The site on TsaE, a gammaproteobacterial tRNA threonylcarbamoyladenosine biosynthesis protein, posed a problem of mixed chemistry: acidic side chains lay among tyrosines, leucines and exposed loop backbone. A 68-residue minibinder faced this surface with two helices. All structures and effects on binding described here were computed, not measured.

Target: MSRPGFFLADAEATERAGAALAQCPGLKQVRQIHLQGDLGAGKTTLVRGLLHALGHRGTVRSPTYTLLEPYELPGLTVLHFDLYRVADPEELEYLGVREQSDARTLWLVEWPDRGAGWLPAPELVASLRQDGDGRRLSFSGPQAGTISAQMGDF

Starting binder: NRLKREVRRIFRRIFERIKRANSATLKIQRTTTSEEVKEAAHALRYALRMAYRSARRAYKALMRALSQ

The predicted pose of the binder on its target:
């Protein structure tokens, strides 16, 4: 019985998955990625791999307290959200980010359910769950088929 | 009533000013090369989040009281 998604043996594999995602041509059609998974599932590690592959040098930490961390990259702005501490989506109105988002802006949203009703619909949902001693990354949403095919071996 | 209209008008201005301050701080954070300025912007954005939450809470409580 085959299992959907990609097995990730460790954190290095999770970072490589983020890098592979960054290299997918289909990513250009994605404005919103929702990241699902429990605490410690590897969401921020995936984001780190992606940001490093897009050219960010330096640390990548989840912005739990400020809700949002921007990254200015060549030809692309990435907005990394962590909504873990959000109790009411109305709290997000002060961010003003809808006015800041355009075709060259990519949202990476950890804990997207906490922003339900406020967040735009994602083109891609990346889910990380425990799979034995490792993790399994799977995709859903309108671009999932394209991205899954483009991820290849990593 | 008129009092409720006044309260809504006042708080709308407060919310808009906090939003503008956050947007300006984000712009500074996005464009600076100074790590010191980035850390200060990060701290200010956290303070603005707390101010927004407090203002929202106060507004809801006052509007509830005026509806009785």
């Amino acid at each position: 019985m085959s299992r959907p998604g990609f097995f990730l043996a460790d954190a290095e594999a999770t970072e490589r998955a983020g890098a592979a995602l960054a290299q997918c041509p289909g990513l250009k059609q994605v404005r919103q990625i929702h990241l699902q998974g429990d605490l410690g599932a590897g969401k921020t590690t995936l984001v780190r791999g992606l940001l490093h592959a897009l050219g960010h040098r330096g640390t990548v930490r989840s912005p739990t307290y400020t809700l949002l961390e921007p990254y200015e990259l060549p030809g692309l702005t990435v907005l990394h959200f962590d909504l873990y501490r959000v109790a009411d989506p109305e709290e997000l109105e002060y961010l003003g980010v809808r006015e800041q988002s355009d075709a060259r802006t990519l949202w990476l949203v950890e804990w997207p359910d906490r922003g339900a009703g406020w967040l735009p619909a994602p083109e891609l949902v990346a889910s990380l769950r425990q799979d034995g001693d490792g993790r399994r990354l799977s995709f859903s949403g309108p671009q999932a088929g394209t991205i899954s095919a483009q991820m290849g071996d990593f | 009533n008129r009092l409720k209209r006044e309260v809504r008008r006042i708080f709308r201005r407060i919310f808009e000013r906090i939003k503008r301050a956050n947007s300006a701080t984000l712009k500074i954070q996005r464009t600076t090369t100074s790590e010191e300025v980035k850390e200060a912007a990060h701290a200010l954005r956290y303070a603005l989040r707390m101010a927004y939450r407090s203002a929202r809470r106060a507004y809801k409580a006052l509007m509830r009281a005026l509806s009785q």

## Step 1: both helices

The binder received Leu26Arg and Arg30Tyr in helix 1 and Arg49Lys in helix 2. Leu26 had rested on target Leu68 and Pro70, while Arg30 touched Pro70 and paired with Glu72. Arg49 had hydrogen-bonded to the backbone of target Tyr65 and Arg85 and lain against Leu67 and Tyr94. With these changes introduced, predicted affinity fell. No reliable bound arrangement emerged, and the changes could not be judged separately.

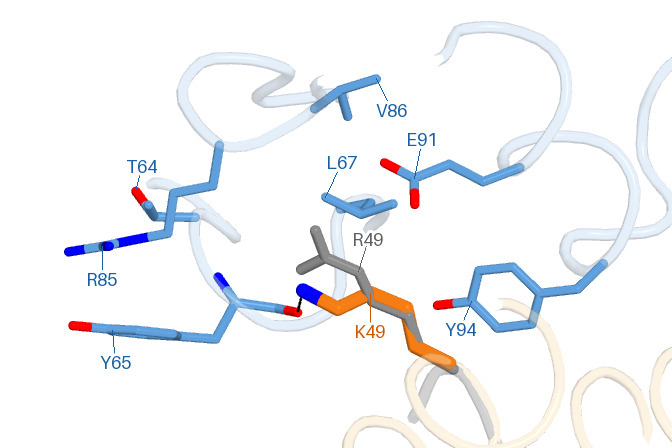
Arg49Lys near target Tyr65, Leu67, Arg85 and Tyr94, with the old side chain gray, the new one orange and target residues blue. Each close-up shows one of several predicted models, with close polar atoms joined by dashes; the description keeps to bonds found in a majority of the models.

## Step 2: position 53

Arg53Leu removed a helix 2 salt bridge to target Glu91. It made the binder bind better in the prediction and became the running best. Leucine still lay against Glu91, while binder Ile18 reached target Tyr94, Ser23 hydrogen-bonded to Gln100, and Tyr52 to the Glu90 backbone. Leucine may have let the helices settle more closely.

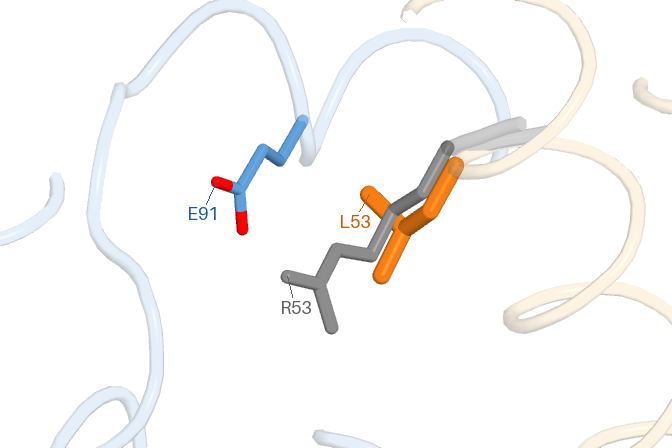
Arg53Leu beside target Glu91.

## Step 3: position 30

Arg30Glu reversed a charge that had paired with target Glu72, beside contacts with Pro70 and Thr77. Compared with the running best, it produced looser predicted binding. Glutamate sat close to Glu72, suggesting repulsion, and binder Ser23 and His42 lost their contacts with target Gln100 and Thr66.

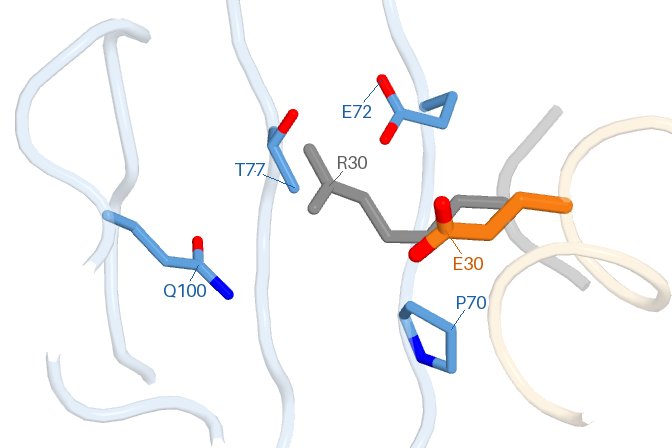
Arg30Glu with target Pro70, Glu72, Thr77 and Gln100.

## Step 4: positions 26, 52 and 56

Leu26Phe, Tyr52Pro and Arg56Gln came together. Leu26 had covered target Leu68 and Pro70, Tyr52 had contacted Glu90, Glu91 and Tyr94, and Arg56 had paired with Asp88 and Glu90. Afterwards, modelled affinity was far lower. The binder had no dependable placement. Proline probably disrupted helix 2, though it was not tested alone.

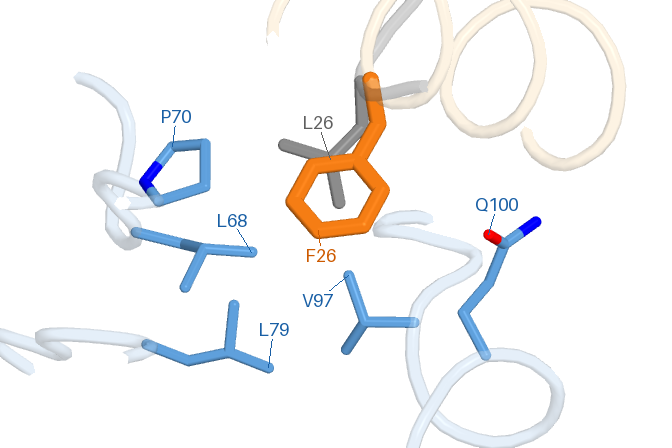
Leu26Phe among target Leu68, Pro70, Val97 and Gln100.

## Step 5: position 45

Arg45His shortened a helix 2 side chain that had touched target Thr66, hydrogen-bonded to the Leu68 backbone and paired with Glu69. The predicted effect was unfavorable. Histidine only grazed target Tyr94, and binder Arg49 lost its bond to the Tyr65 backbone. The mostly neutral ring apparently lacked arginine's reach and charge.

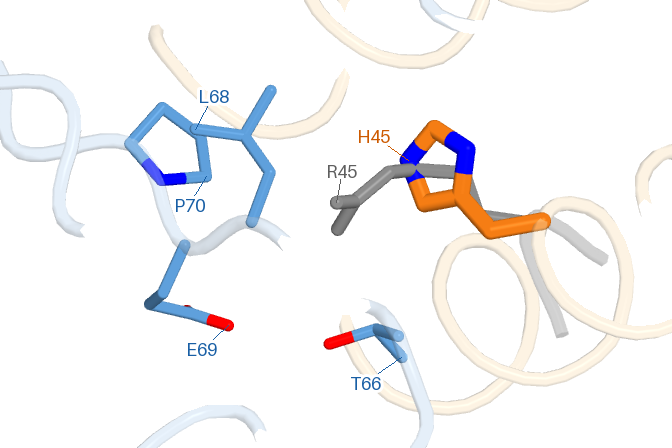
Arg45His near target Thr66, Leu68 and Glu69.

## Step 6: position 49

Arg49Phe replaced the arginine that bonded to the target's Tyr65 backbone and lay against Leu67 and Tyr94. With it introduced, predicted affinity fell sharply. No credible docking remained. Together with the lysine tried earlier, this suggested a need for arginine's long reach and hydrogen-bonding tip.

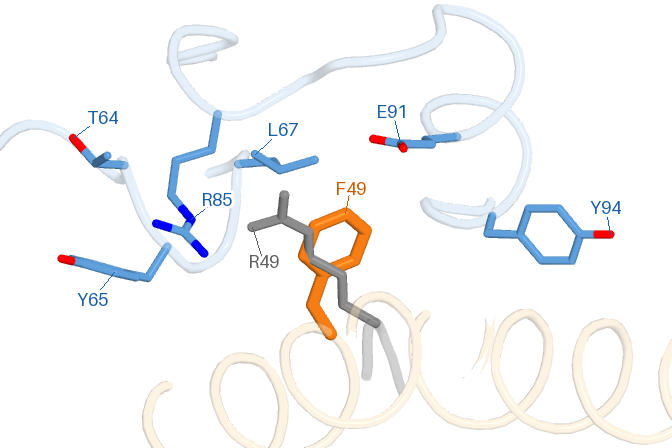
Arg49Phe among target Tyr65, Leu67, Glu91 and Tyr94.

## Step 7: positions 22, 29 and 46

Asn22Ser, Gln29His and Tyr46Val altered both helices. Asn22 had contacted target Tyr94 and the Leu95 backbone, Gln29 had engaged Glu69 and Pro70, and Tyr46 had leaned on Tyr65. The set made the binder bind worse in the model. Histidine preserved glutamine's contacts, but serine lost the backbone bond and valine merely brushed target Thr66. Binder Ser23 and Arg30 gained bonds to target Gln100, and no single cause stood out.

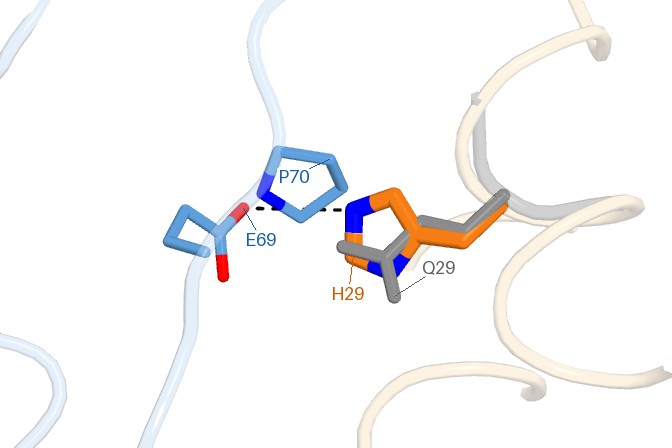
Gln29His beside target Glu69 and Pro70.

## Step 8: along helix 2

Arg45His returned with Leu53Phe and Arg56Val. The old residues had engaged target Thr66, Leu68 and Glu69, then Glu91, then Asp88 and Glu90, respectively. Against the running best, the combination produced looser predicted binding. The binder shifted, with phenylalanine on target Leu67 and the histidine and valine making only glancing contact. Lost salt bridges may have contributed, and Arg45His had already been unfavorable alone.

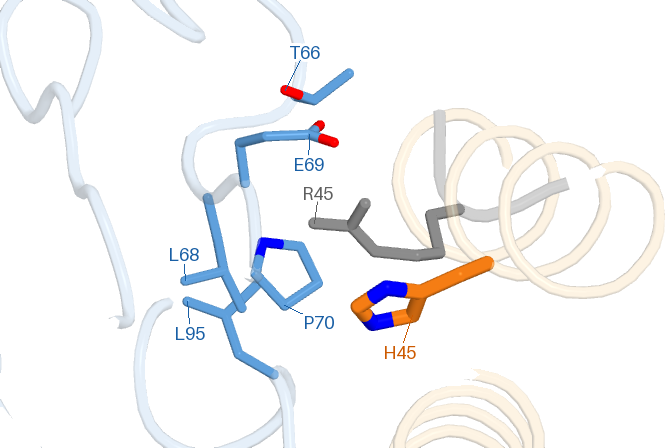
Arg45His with target Thr66, Leu68, Glu69 and Leu95.

## Step 9: the middle of helix 2

Tyr46Ile, Arg49Phe and Tyr52Lys replaced residues that together had contacted target Tyr65, Leu67, Glu90, Glu91 and Tyr94. After these changes, expected affinity was far lower. The model found no convincing complex. Arg49Phe alone had done the same, so little could be learned about its companions.

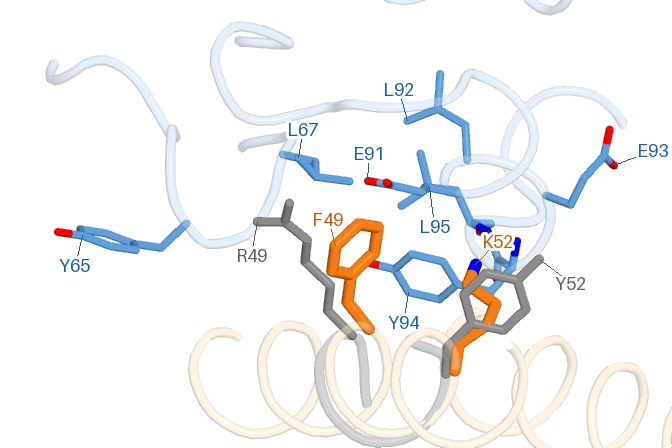
Arg49Phe and Tyr52Lys, laid onto the earlier design's pose, near target Tyr65, Leu67, Glu91 and Tyr94.

## Step 10: position 52

Tyr52Phe removed the hydroxyl from a residue that had bonded to the target's Glu90 backbone and stacked against Glu91 and Tyr94. The predicted effect was essentially nil, and tyrosine stayed. Phenylalanine kept the packing and added target Glu93, suggesting that the hydrogen bond was dispensable.

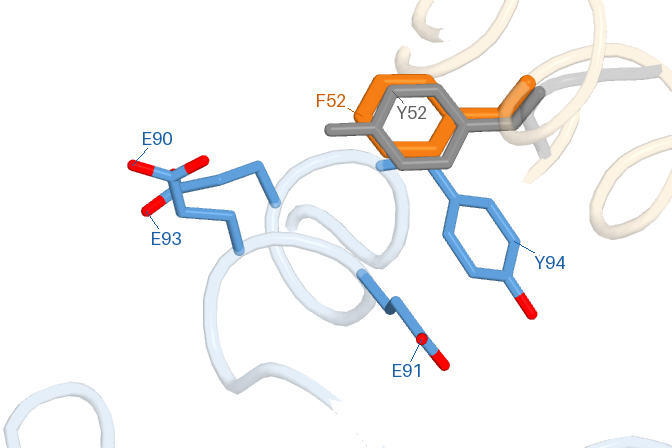
Tyr52Phe with target Glu90, Glu91, Glu93 and Tyr94.

## Step 11: positions 26, 49 and 52

Leu26Ser, Arg49Met and Tyr52Leu changed the residues facing target Leu68 and Pro70, Tyr65 and Leu67, and Glu91 and Tyr94, respectively. With them introduced, computed affinity dropped steeply. The binder's position became uncertain. Methionine's lack of a hydrogen-bond donor fitted the earlier results at position 49, but reduced packing at the other two could also have mattered.

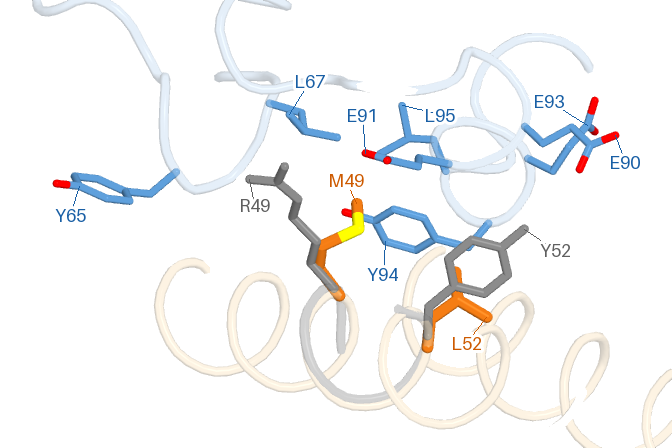
Arg49Met and Tyr52Leu, laid onto the earlier design's pose, near target Tyr65, Leu67, Glu91 and Tyr94.

## Step 12: position 22

Asn22Gln lengthened a helix 1 amide that had touched target Tyr94 and bonded to the Leu95 backbone. It made the binder bind better in the prediction and was carried forward. Glutamine packed against Leu95 instead. Binder Phe15 met target Tyr94 as Ile18 and Arg49 left it, Lys19 paired with Glu93, and Ser23 reached Gly96. The extra length may have reseated helix 1.

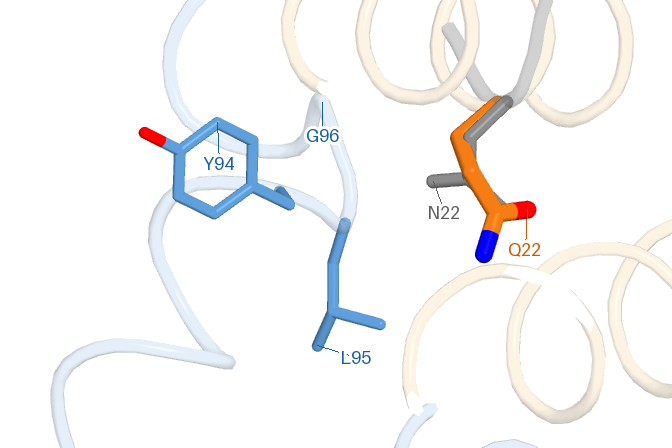
Asn22Gln beside target Tyr94, Leu95 and Gly96.

## Step 13: position 18

Ile18Pro changed a helix 1 residue that by then only skimmed target Tyr94. Compared with the running best, it produced much looser predicted binding. Proline made no lasting target contact, and contacts moved in both helices. Since proline lacks the backbone hydrogen a helix needs, the damage probably lay in the binder's own fold.

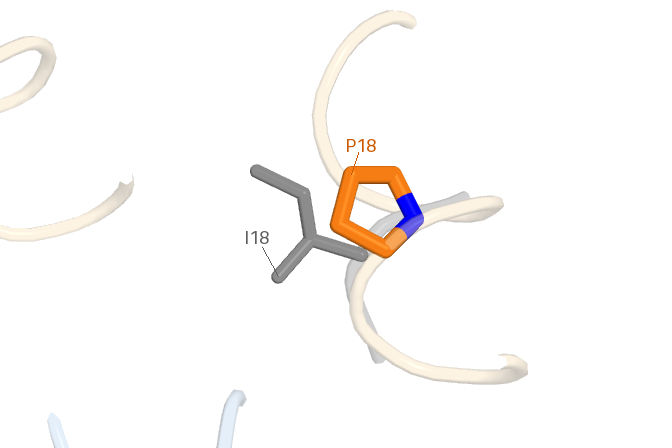
Ile18Pro, with no target residue close enough to be drawn.

## Step 14: positions 19, 45 and 52

Lys19Tyr, Arg45His and Tyr52Trp were combined. Lys19 had paired with target Glu93 and touched Tyr94, Arg45 had engaged Thr66, Leu68 and Glu69, and Tyr52 had covered Glu91 and Tyr94. Afterwards, predicted affinity was far lower. No trustworthy arrangement was found. Lost positive charge and added bulk around target Tyr94 were both plausible causes.

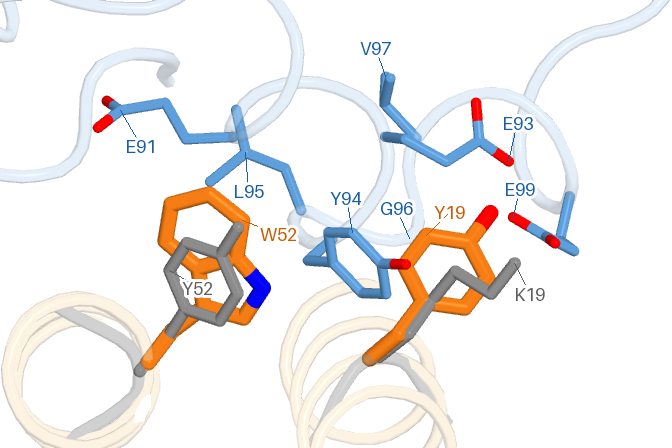
Lys19Tyr and Tyr52Trp, laid onto the earlier design's pose, near target Glu91, Glu93, Tyr94 and Glu99.

## Step 15: position 15

Phe15Ile replaced a helix 1 ring resting on target Tyr94. The modelled effect was about neutral, and phenylalanine stayed. Isoleucine also reached Tyr94, so nonpolar contact seemed sufficient there, although binder Arg30 lost its packing on target Thr77 and Arg56 let go of Glu90.

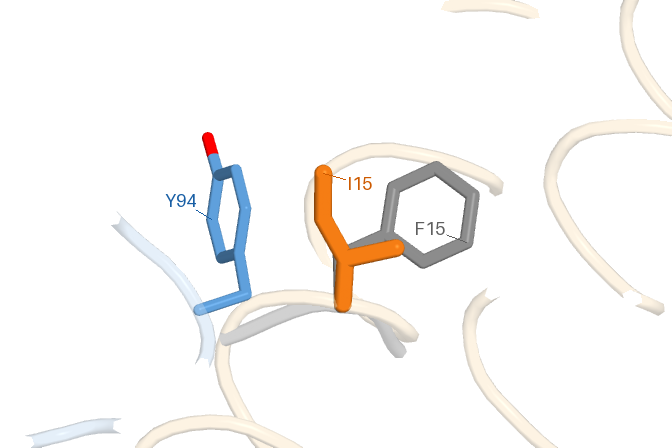
Phe15Ile against target Tyr94.

## Step 16: positions 42, 46 and 56

His42Arg, Tyr46Ala and Arg56Lys all lay in helix 2. His42 had touched target Thr66 and bonded to Glu69, Tyr46 had leaned on Tyr65, and Arg56 had paired with Asp88 and Glu90. With these introduced, predicted affinity rose, giving a new running best. Arg42 formed a salt bridge with target Glu69 as binder Arg45 gave up its own. Alanine scarcely reached Tyr65 and Thr66, and lysine kept the Glu90 pairing. Arg42 may have suited the acidic strand better, but no change was isolated.

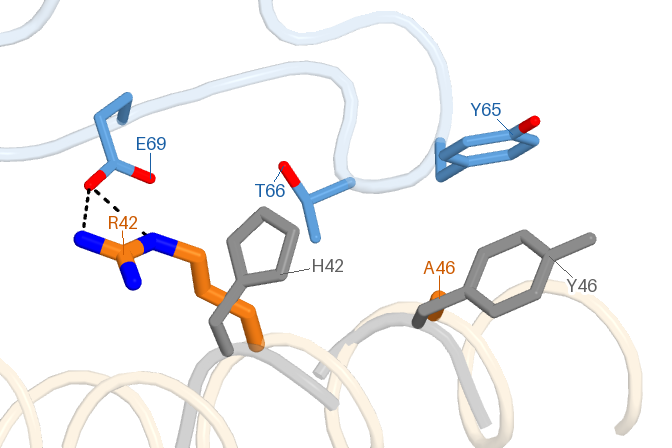
His42Arg and Tyr46Ala near target Tyr65, Thr66 and Glu69.

## What the predictions favored

The overall best carried Asn22Gln, His42Arg, Tyr46Ala, Arg53Leu and Arg56Lys. It was predicted to bind far better than the starting design, with a confidently modelled interface.

Final binder: NRLKREVRRIFRRIFERIKRAQSATLKIQRTTTSEEVKEAARALRAALRMAYLSAKRAYKALMRALSQ

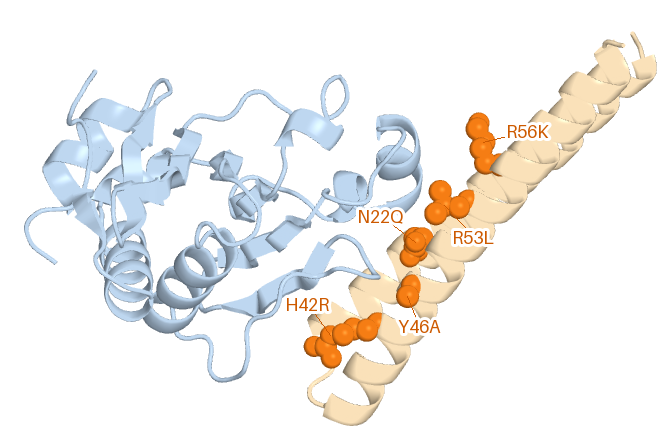
The whole final complex, with the target pale blue, the binder pale orange and side chains that differ from the start as orange spheres.

The predictions favored positive side chains facing the target's glutamates: Lys19 at Glu93 and Glu99, Arg30 at Glu72, Arg42 at Glu69 and Lys56 at Glu90. Binder Arg45 bonded to the target's Leu68 backbone, and Arg49 finished against Leu67 and Glu91. Every variant replacing either fared worse. Charge was not wanted everywhere, since leucine surpassed arginine at position 53.

Target Tyr94 suited phenylalanine or isoleucine at binder position 15 and tyrosine or phenylalanine at 52. Binder Leu26 covered target Leu68, Pro70 and Val97, though its replacements were never tested alone. Glutamine was favored at 22, against target Leu95, while binder Ser23 and Gln29 supplied hydrogen bonds to Gly96, Gln100 and Glu69. The predictions argued against proline within the helices, an acid facing target Glu72, and giving up arginine at binder position 45 or 49.